# Antibody Fv variants against a bacterial AbiEii/AbiGii toxin family nucleotidyl transferase

Target sequence: MNMKTLAEKIETIIKRNIATTRMRDFYDVYILYKLYEEKINIETLKEAIKNTSRKRNSQKDMDDYDEILEDIITDEYLRQNWENYLRDNPYVGDLLFDETINVLSEILNSIYK

Starting Fv, numbered sequentially along each chain: VH: EVKLHQSGAELVNPGASVKISCKAPGYDLLELAVEWVKQRPGHGLEWIGEIYPELGVSNYNEKFKDKATFTADTSSNTAYMQLSSLTSDDSAVYYCAKDDFLYWGQGTTVTVSS VL: DIELTQSPSSMYASLGERVTITCKASQDVKESLNWFQQKPGKSPKTLIYHADELKDGVPSRFSGSGSGQDYSLIISSLEFEDMGIYYCLQNLKIPFTFGGGTKLELK

All structures and binding effects described here are predicted by computation rather than measured in experiments.

## Target R24 and the CDR3 loops

The first variant, heavy-chain E35Y, replaces a glutamate that forms a salt bridge with target R24. The modelled interface deteriorates relative to the starting design, which remains the reference. The tyrosine only grazes R24, and light-chain F96 also loses its packing there. A bulky, neutral ring is probably a poor substitute for a carboxylate beside this arginine.

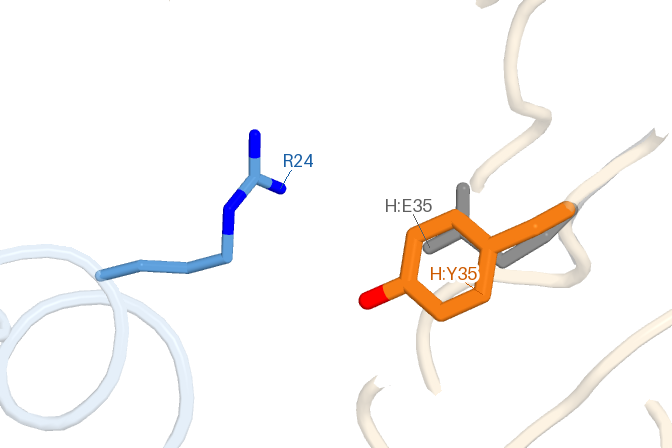
Heavy-chain E35Y beside target R24, with the old side chain in gray, the new one in orange and target residues in blue. Dashes in these pictures mark polar contacts in a single prediction; some don't hold up in repeat predictions, and the text doesn't count them.

Heavy-chain L102F is paired with light-chain L92S. The heavy-chain leucine has no lasting target contact, while the light-chain one rests against target T21. Together they make the modelled interface deteriorate. The phenylalanine just reaches target E8 and the serine loses T21, so the pair may give up more packing than it adds.

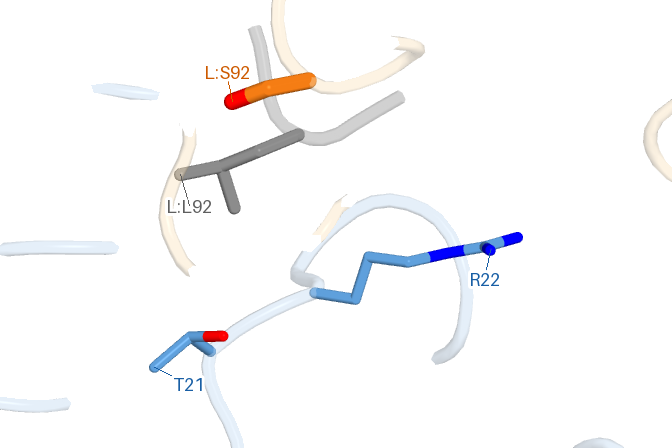
Light-chain L92S with target T21 and R22.

In light-chain Y49S/I94L/F96Y, the original tyrosine hydrogen-bonds to target R56, the isoleucine brushes target N89, and the phenylalanine lies against target R24. The modelled interface improves, and this variant becomes the reference. Light-chain S49 loses contact and L94 touches only lightly, but Y96 hydrogen-bonds to target R22 and R24, and light-chain N91 now nestles against R22. A hydroxyl that engages the arginines is a plausible source of the gain, although no mutation is tested alone.

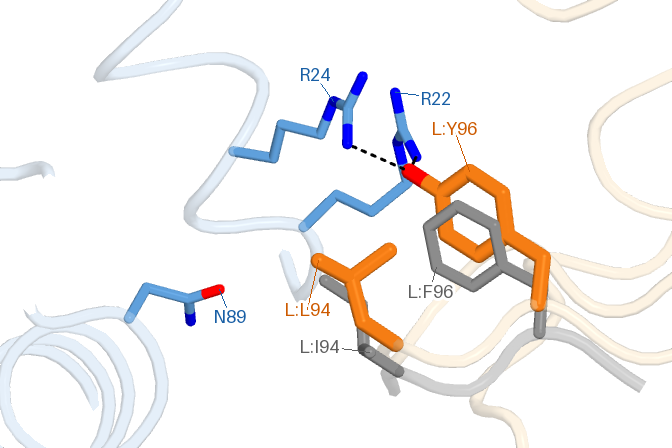
Light-chain F96Y and I94L with target R22, R24 and N89.

## CDR-H2 and the arginine site

Heavy-chain E50R/L55W changes another salt-bridge partner of target R24 and a leucine lying against target Y27 and I31. The modelled interface deteriorates sharply. No reliable binding arrangement is predicted, so the new contacts are unknown. An arginine would be expected to repel R24, and tryptophan may be too large for the leucine's space.

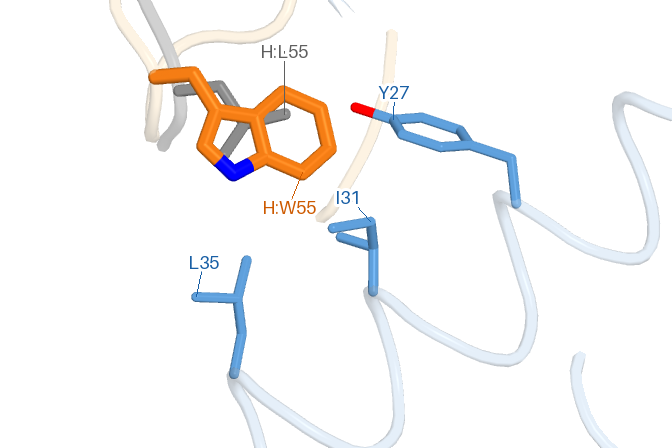
Heavy-chain L55W with target Y27, I31 and L35.

The next variant combines heavy-chain E35D with light-chain S32N/Y96L. In the reference, the glutamate pairs with target R24, the serine skims target T21 and R22, and the tyrosine hydrogen-bonds to both arginines. The result is a large deterioration of the modelled interface. The asparagine bonds to T21, but the aspartate hardly reaches R24, the leucine loses contact, and light-chain N91 loses its backbone bond to R22. The arginine site seems to need reach and polarity as well as charge.

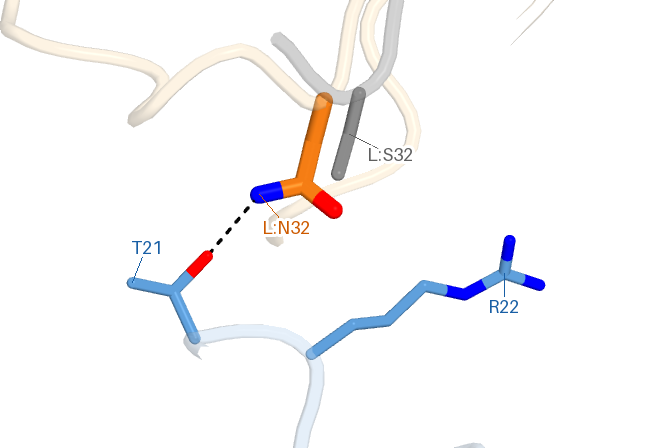
Light-chain S32N with target T21 and R22.

Heavy-chain Y52F/N59Y alters two residues that lean on target Y91; the original tyrosine also contacts target Y27 and hydrogen-bonds to target R24 and D28. Here the modelled interface deteriorates greatly. Heavy-chain Y59 lies against target P90 and Y91 and bonds to the Y91 backbone, while F52 keeps the aromatic packing without the hydrogen bonds. The missing hydroxyl may be costly between charged residues, though the larger ring at 59 could share the blame.

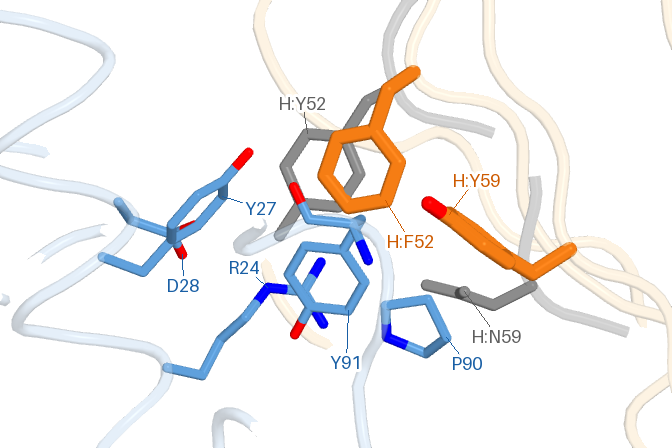
Heavy-chain Y52F and N59Y with target R24, Y27, D28, P90 and Y91.

Light-chain L94E puts an acid where leucine makes faint contact with target R24 and N89. The modelled interface deteriorates. The glutamate does form a salt bridge with R24, but light-chain Y96 loses its bond to target R22. With heavy-chain E35 and E50 already serving R24, another carboxylate probably disturbs the network more than it helps.

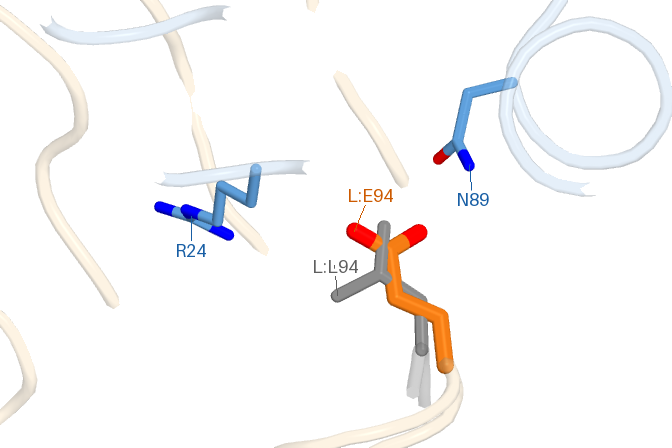
Light-chain L94E with target R24 and N89.

## The rim, from target R16 to Y36

Light-chain E31D shortens a side chain that forms a salt bridge with target R16. The modelled interface improves, and the mutation joins the reference. Aspartate keeps the bridge, and elsewhere heavy-chain E54 gains a hydrogen bond to target Y36. A shorter acid may make the same pairing with less flexibility to lose, but the contacts do not settle the reason.

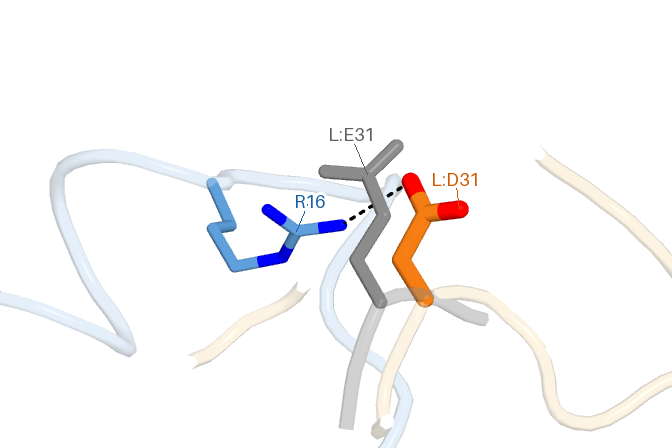
Light-chain E31D with target R16.

Heavy-chain E50G/V57L comes with light-chain D56E. The old residues respectively pair with target R24, rest on target Y91, and form salt bridges with target K4 and K55. This time the modelled interface deteriorates severely. The leucine and the new glutamate keep their partners, though the glutamate sits near the like charge of target E8. Glycine abandons R24, which is the likeliest cost.

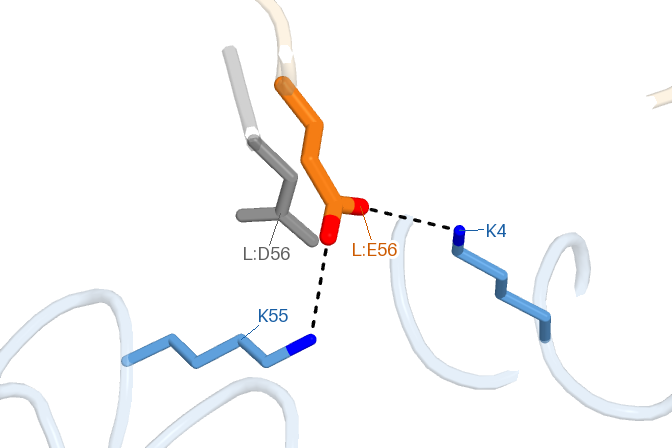
Light-chain D56E with target K4 and K55.

Heavy-chain V57I/D99T with light-chain D56Y changes the valine on target Y91, an aspartate hydrogen-bonded to target T5 near E8, and the acid paired with target K4 and K55. The modelled interface deteriorates. Isoleucine keeps Y91, but threonine only skims T5 and E8, and tyrosine lies against K55 without salt bridges. The lost polar interactions probably outweigh any relief from repulsion by E8.

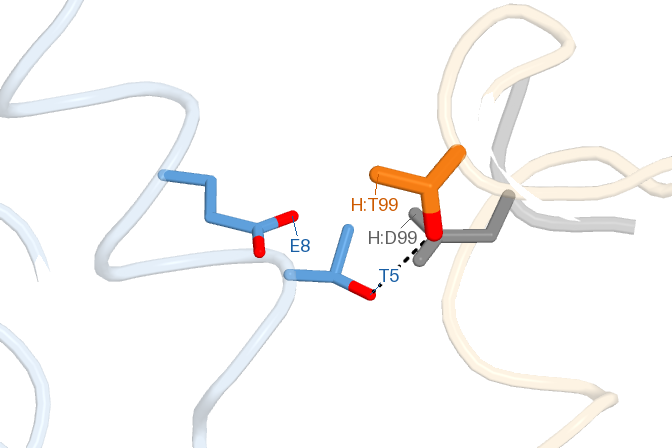
Heavy-chain D99T with target T5 and E8.

Heavy-chain E31G removes a side chain that contacts target M1, L32 and Y36 and hydrogen-bonds to target N2. The modelled interface is essentially unchanged, so the reference stays. Glycine makes only glancing contacts, while heavy-chain E54 reaches target L35 and heavy-chain Y103 bonds to N2. Either these compensate, or the glutamate contributes little despite its contacts.

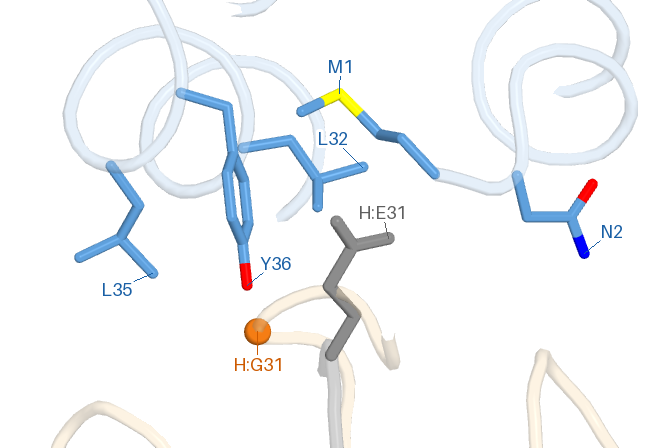
Heavy-chain E31G with target M1, N2, L32, L35 and Y36.

Heavy-chain E31G/E54L repeats that truncation and also replaces the glutamate that touches and hydrogen-bonds to target Y36. With both mutations the modelled interface improves, and the pair enters the reference. The new leucine settles against target L35 and Y36, heavy-chain L55 reaches L35, and heavy-chain D28 takes over the bond to Y36. Since E31G alone is neutral, E54L appears responsible in this background, probably because leucine suits a largely nonpolar patch.

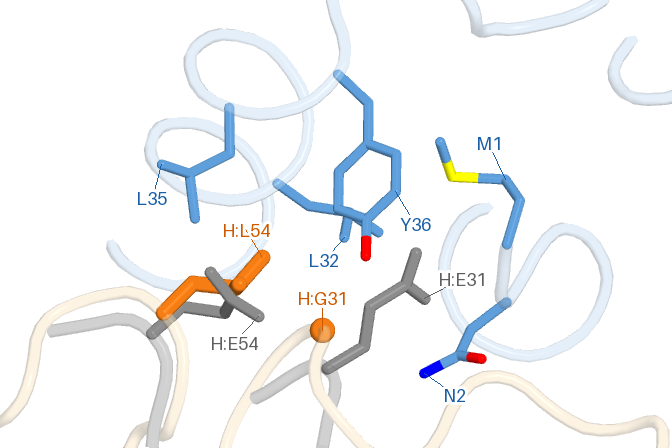
Heavy-chain E31G and E54L with target M1, N2, L32, L35 and Y36.

## Polar contacts across both chains

Heavy-chain E35S/D99Y with light-chain D31G replaces the acids that engage target R24, T5 and R16, respectively. A steep deterioration of the modelled interface follows. Serine and glycine lose contact, and tyrosine rests against target N2 and T5 without the hydrogen bond. Although light-chain E53 picks up R16, the combined loss of acidic partners is the probable cause.

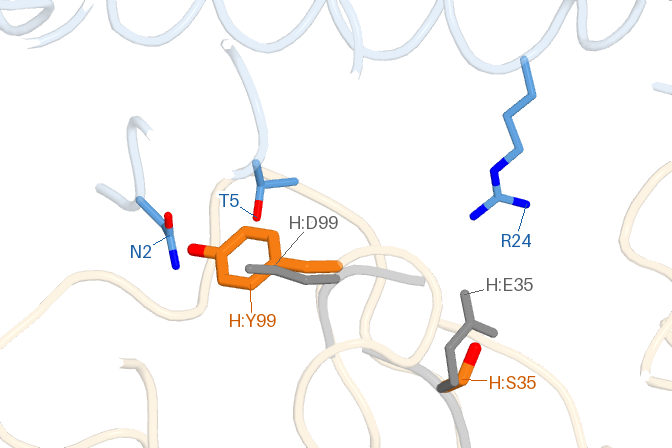
Heavy-chain D99Y and E35S with target N2, T5 and R24.

In heavy-chain D28I/E50Q, the aspartate contacts target M1 and bonds to target Y36, while the glutamate pairs with target R24. The modelled interface deteriorates strongly. Isoleucine just brushes target N2 and glutamine target Y91. Heavy-chain Y52 also loses its bond to R24, and light-chain N91 and Y96 lose theirs to target R22. Glutamine is close to glutamate in size, which suggests that the charge organizes this site, though D28I may contribute.

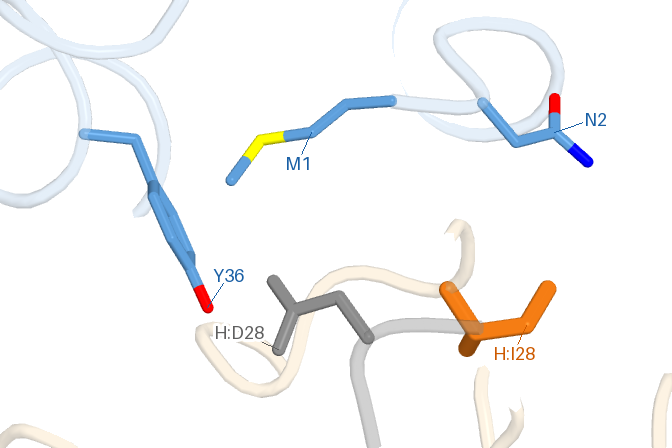
Heavy-chain D28I with target M1, N2 and Y36.

Heavy-chain N59Y/D100W is combined with light-chain K30I. The asparagine rests on target Y91, the aspartate forms salt bridges with target K9 and R22, and the lysine contacts target T21 and hydrogen-bonds to T21 and Y77. The modelled interface deteriorates heavily. Tyrosine contacts target P90 and Y91, tryptophan reaches target R24 and D28, and isoleucine keeps only the T21 packing. The Fv shifts on the target, and heavy-chain E35 and E50 both lose R24, perhaps displaced by the bulky tryptophan.

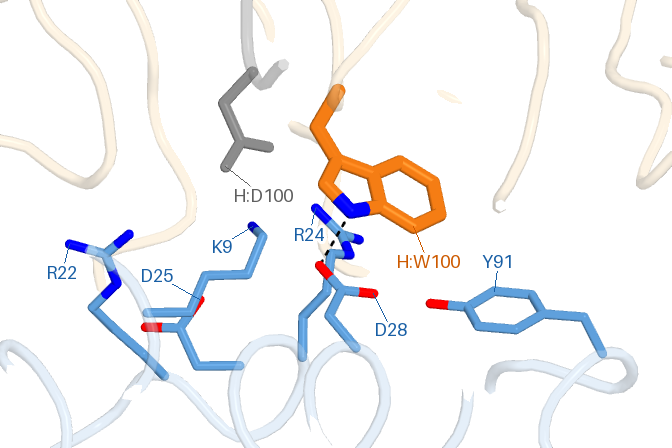
Heavy-chain D100W with target K9, R22, R24, D25, D28 and Y91.

Heavy-chain L54D accompanies light-chain N91F/L92V. Beforehand, the heavy-chain leucine covers target L35 and Y36, the asparagine lies against target R22 and bonds to it through the backbone, and the light-chain leucine grazes target T21. Again the modelled interface deteriorates sharply. Aspartate keeps its neighbors and bonds to Y36, but phenylalanine loses contact, valine only skims target N89, and heavy-chain D100 loses R22. Both the disrupted R22 site and a charge on the nonpolar patch are plausible costs.

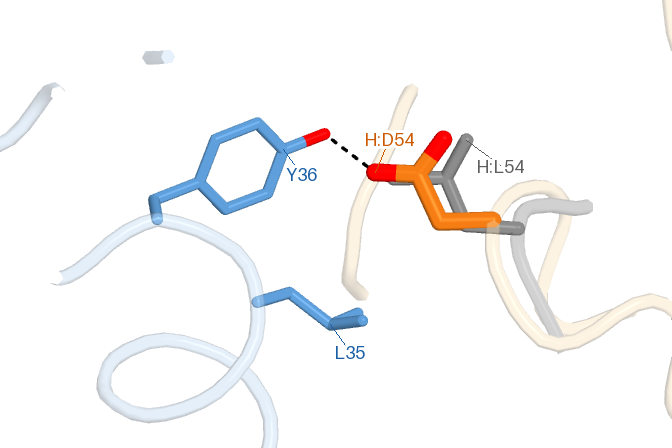
Heavy-chain L54D with target L35 and Y36.

## CDR-H1 and CDR-L1

Heavy-chain G31E with light-chain D31E restores the starting glutamates in place of a glycine that skims target L32 and Y36 and an aspartate paired with target R16. The modelled interface deteriorates. The heavy-chain glutamate regains target M1 and N2 and the R16 bridge persists, but heavy-chain L54 loses Y36 and L55 loses target L35. This fits the earlier preference for light-chain D31, and the heavy-chain glutamate may also crowd the leucines.

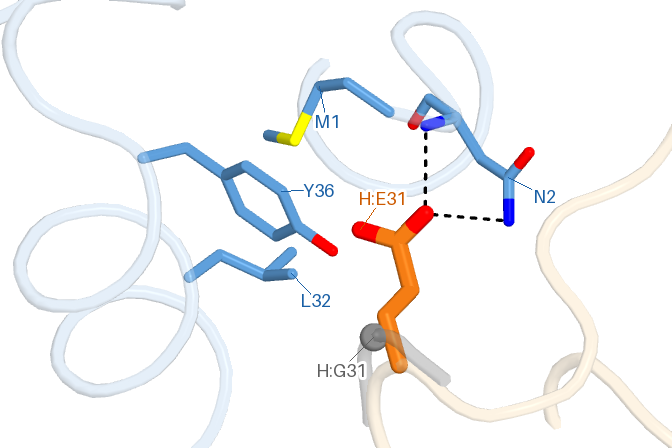
Heavy-chain G31E with target M1, N2, L32 and Y36.

Heavy-chain L32F enlarges a residue that sits against target D28 and L32. The modelled interface deteriorates. Phenylalanine keeps those contacts and adds target T5, L6 and K9, so lost contacts do not explain the result; the ring may fit too tightly.

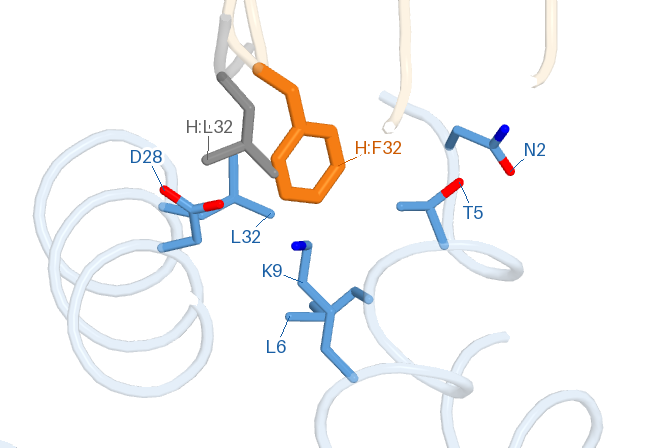
Heavy-chain L32F with target N2, T5, L6, K9, D28 and L32.

## The resulting Fv

The best design carries heavy-chain E31G/E54L and light-chain E31D/Y49S/I94L/F96Y. Its modelled interface is greatly improved over the start and is predicted with confidence.

Its sequence: VH: EVKLHQSGAELVNPGASVKISCKAPGYDLLGLAVEWVKQRPGHGLEWIGEIYPLLGVSNYNEKFKDKATFTADTSSNTAYMQLSSLTSDDSAVYYCAKDDFLYWGQGTTVTVSS VL: DIELTQSPSSMYASLGERVTITCKASQDVKDSLNWFQQKPGKSPKTLISHADELKDGVPSRFSGSGSGQDYSLIISSLEFEDMGIYYCLQNLKLPYTFGGGTKLELK

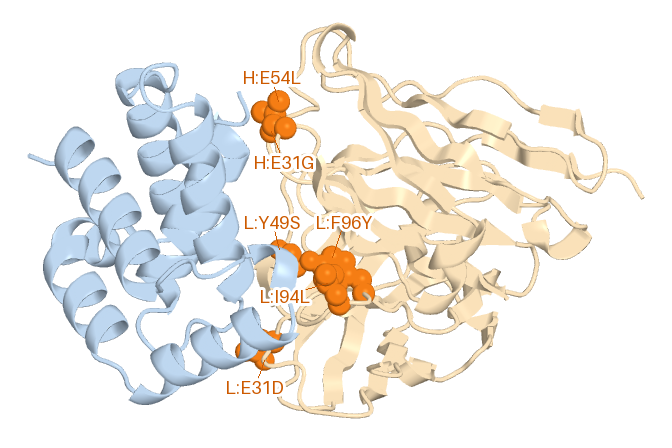
The whole complex, with the target in pale blue, the Fv in pale orange and side chains that differ from the start as orange spheres.

## What the predictions favor

At target R22 and R24, the predictions favor glutamates at heavy-chain 35 and 50, aspartate at heavy-chain 100, tyrosine hydroxyls at heavy-chain 52 and light-chain 96, and asparagine at light-chain 91. Much of this evidence comes from combined mutations, so it supports the network more firmly than any one member.

At the rim, they favor light-chain D31 opposite target R16, and keeping light-chain D56 by target K4 and K55 and heavy-chain D99 by target T5. The patch at target L35 and Y36 suits leucines at heavy-chain 54 and 55, with glycine acceptable at heavy-chain 31.

The changes to avoid are shortening, neutralizing or reversing the acids at target R24, adding another acid at light-chain 94, and introducing large rings at heavy-chain 32, 35 or, less certainly, 59 and 100. Extra contacts alone do not predict a better interface, especially when they disturb the arginine network.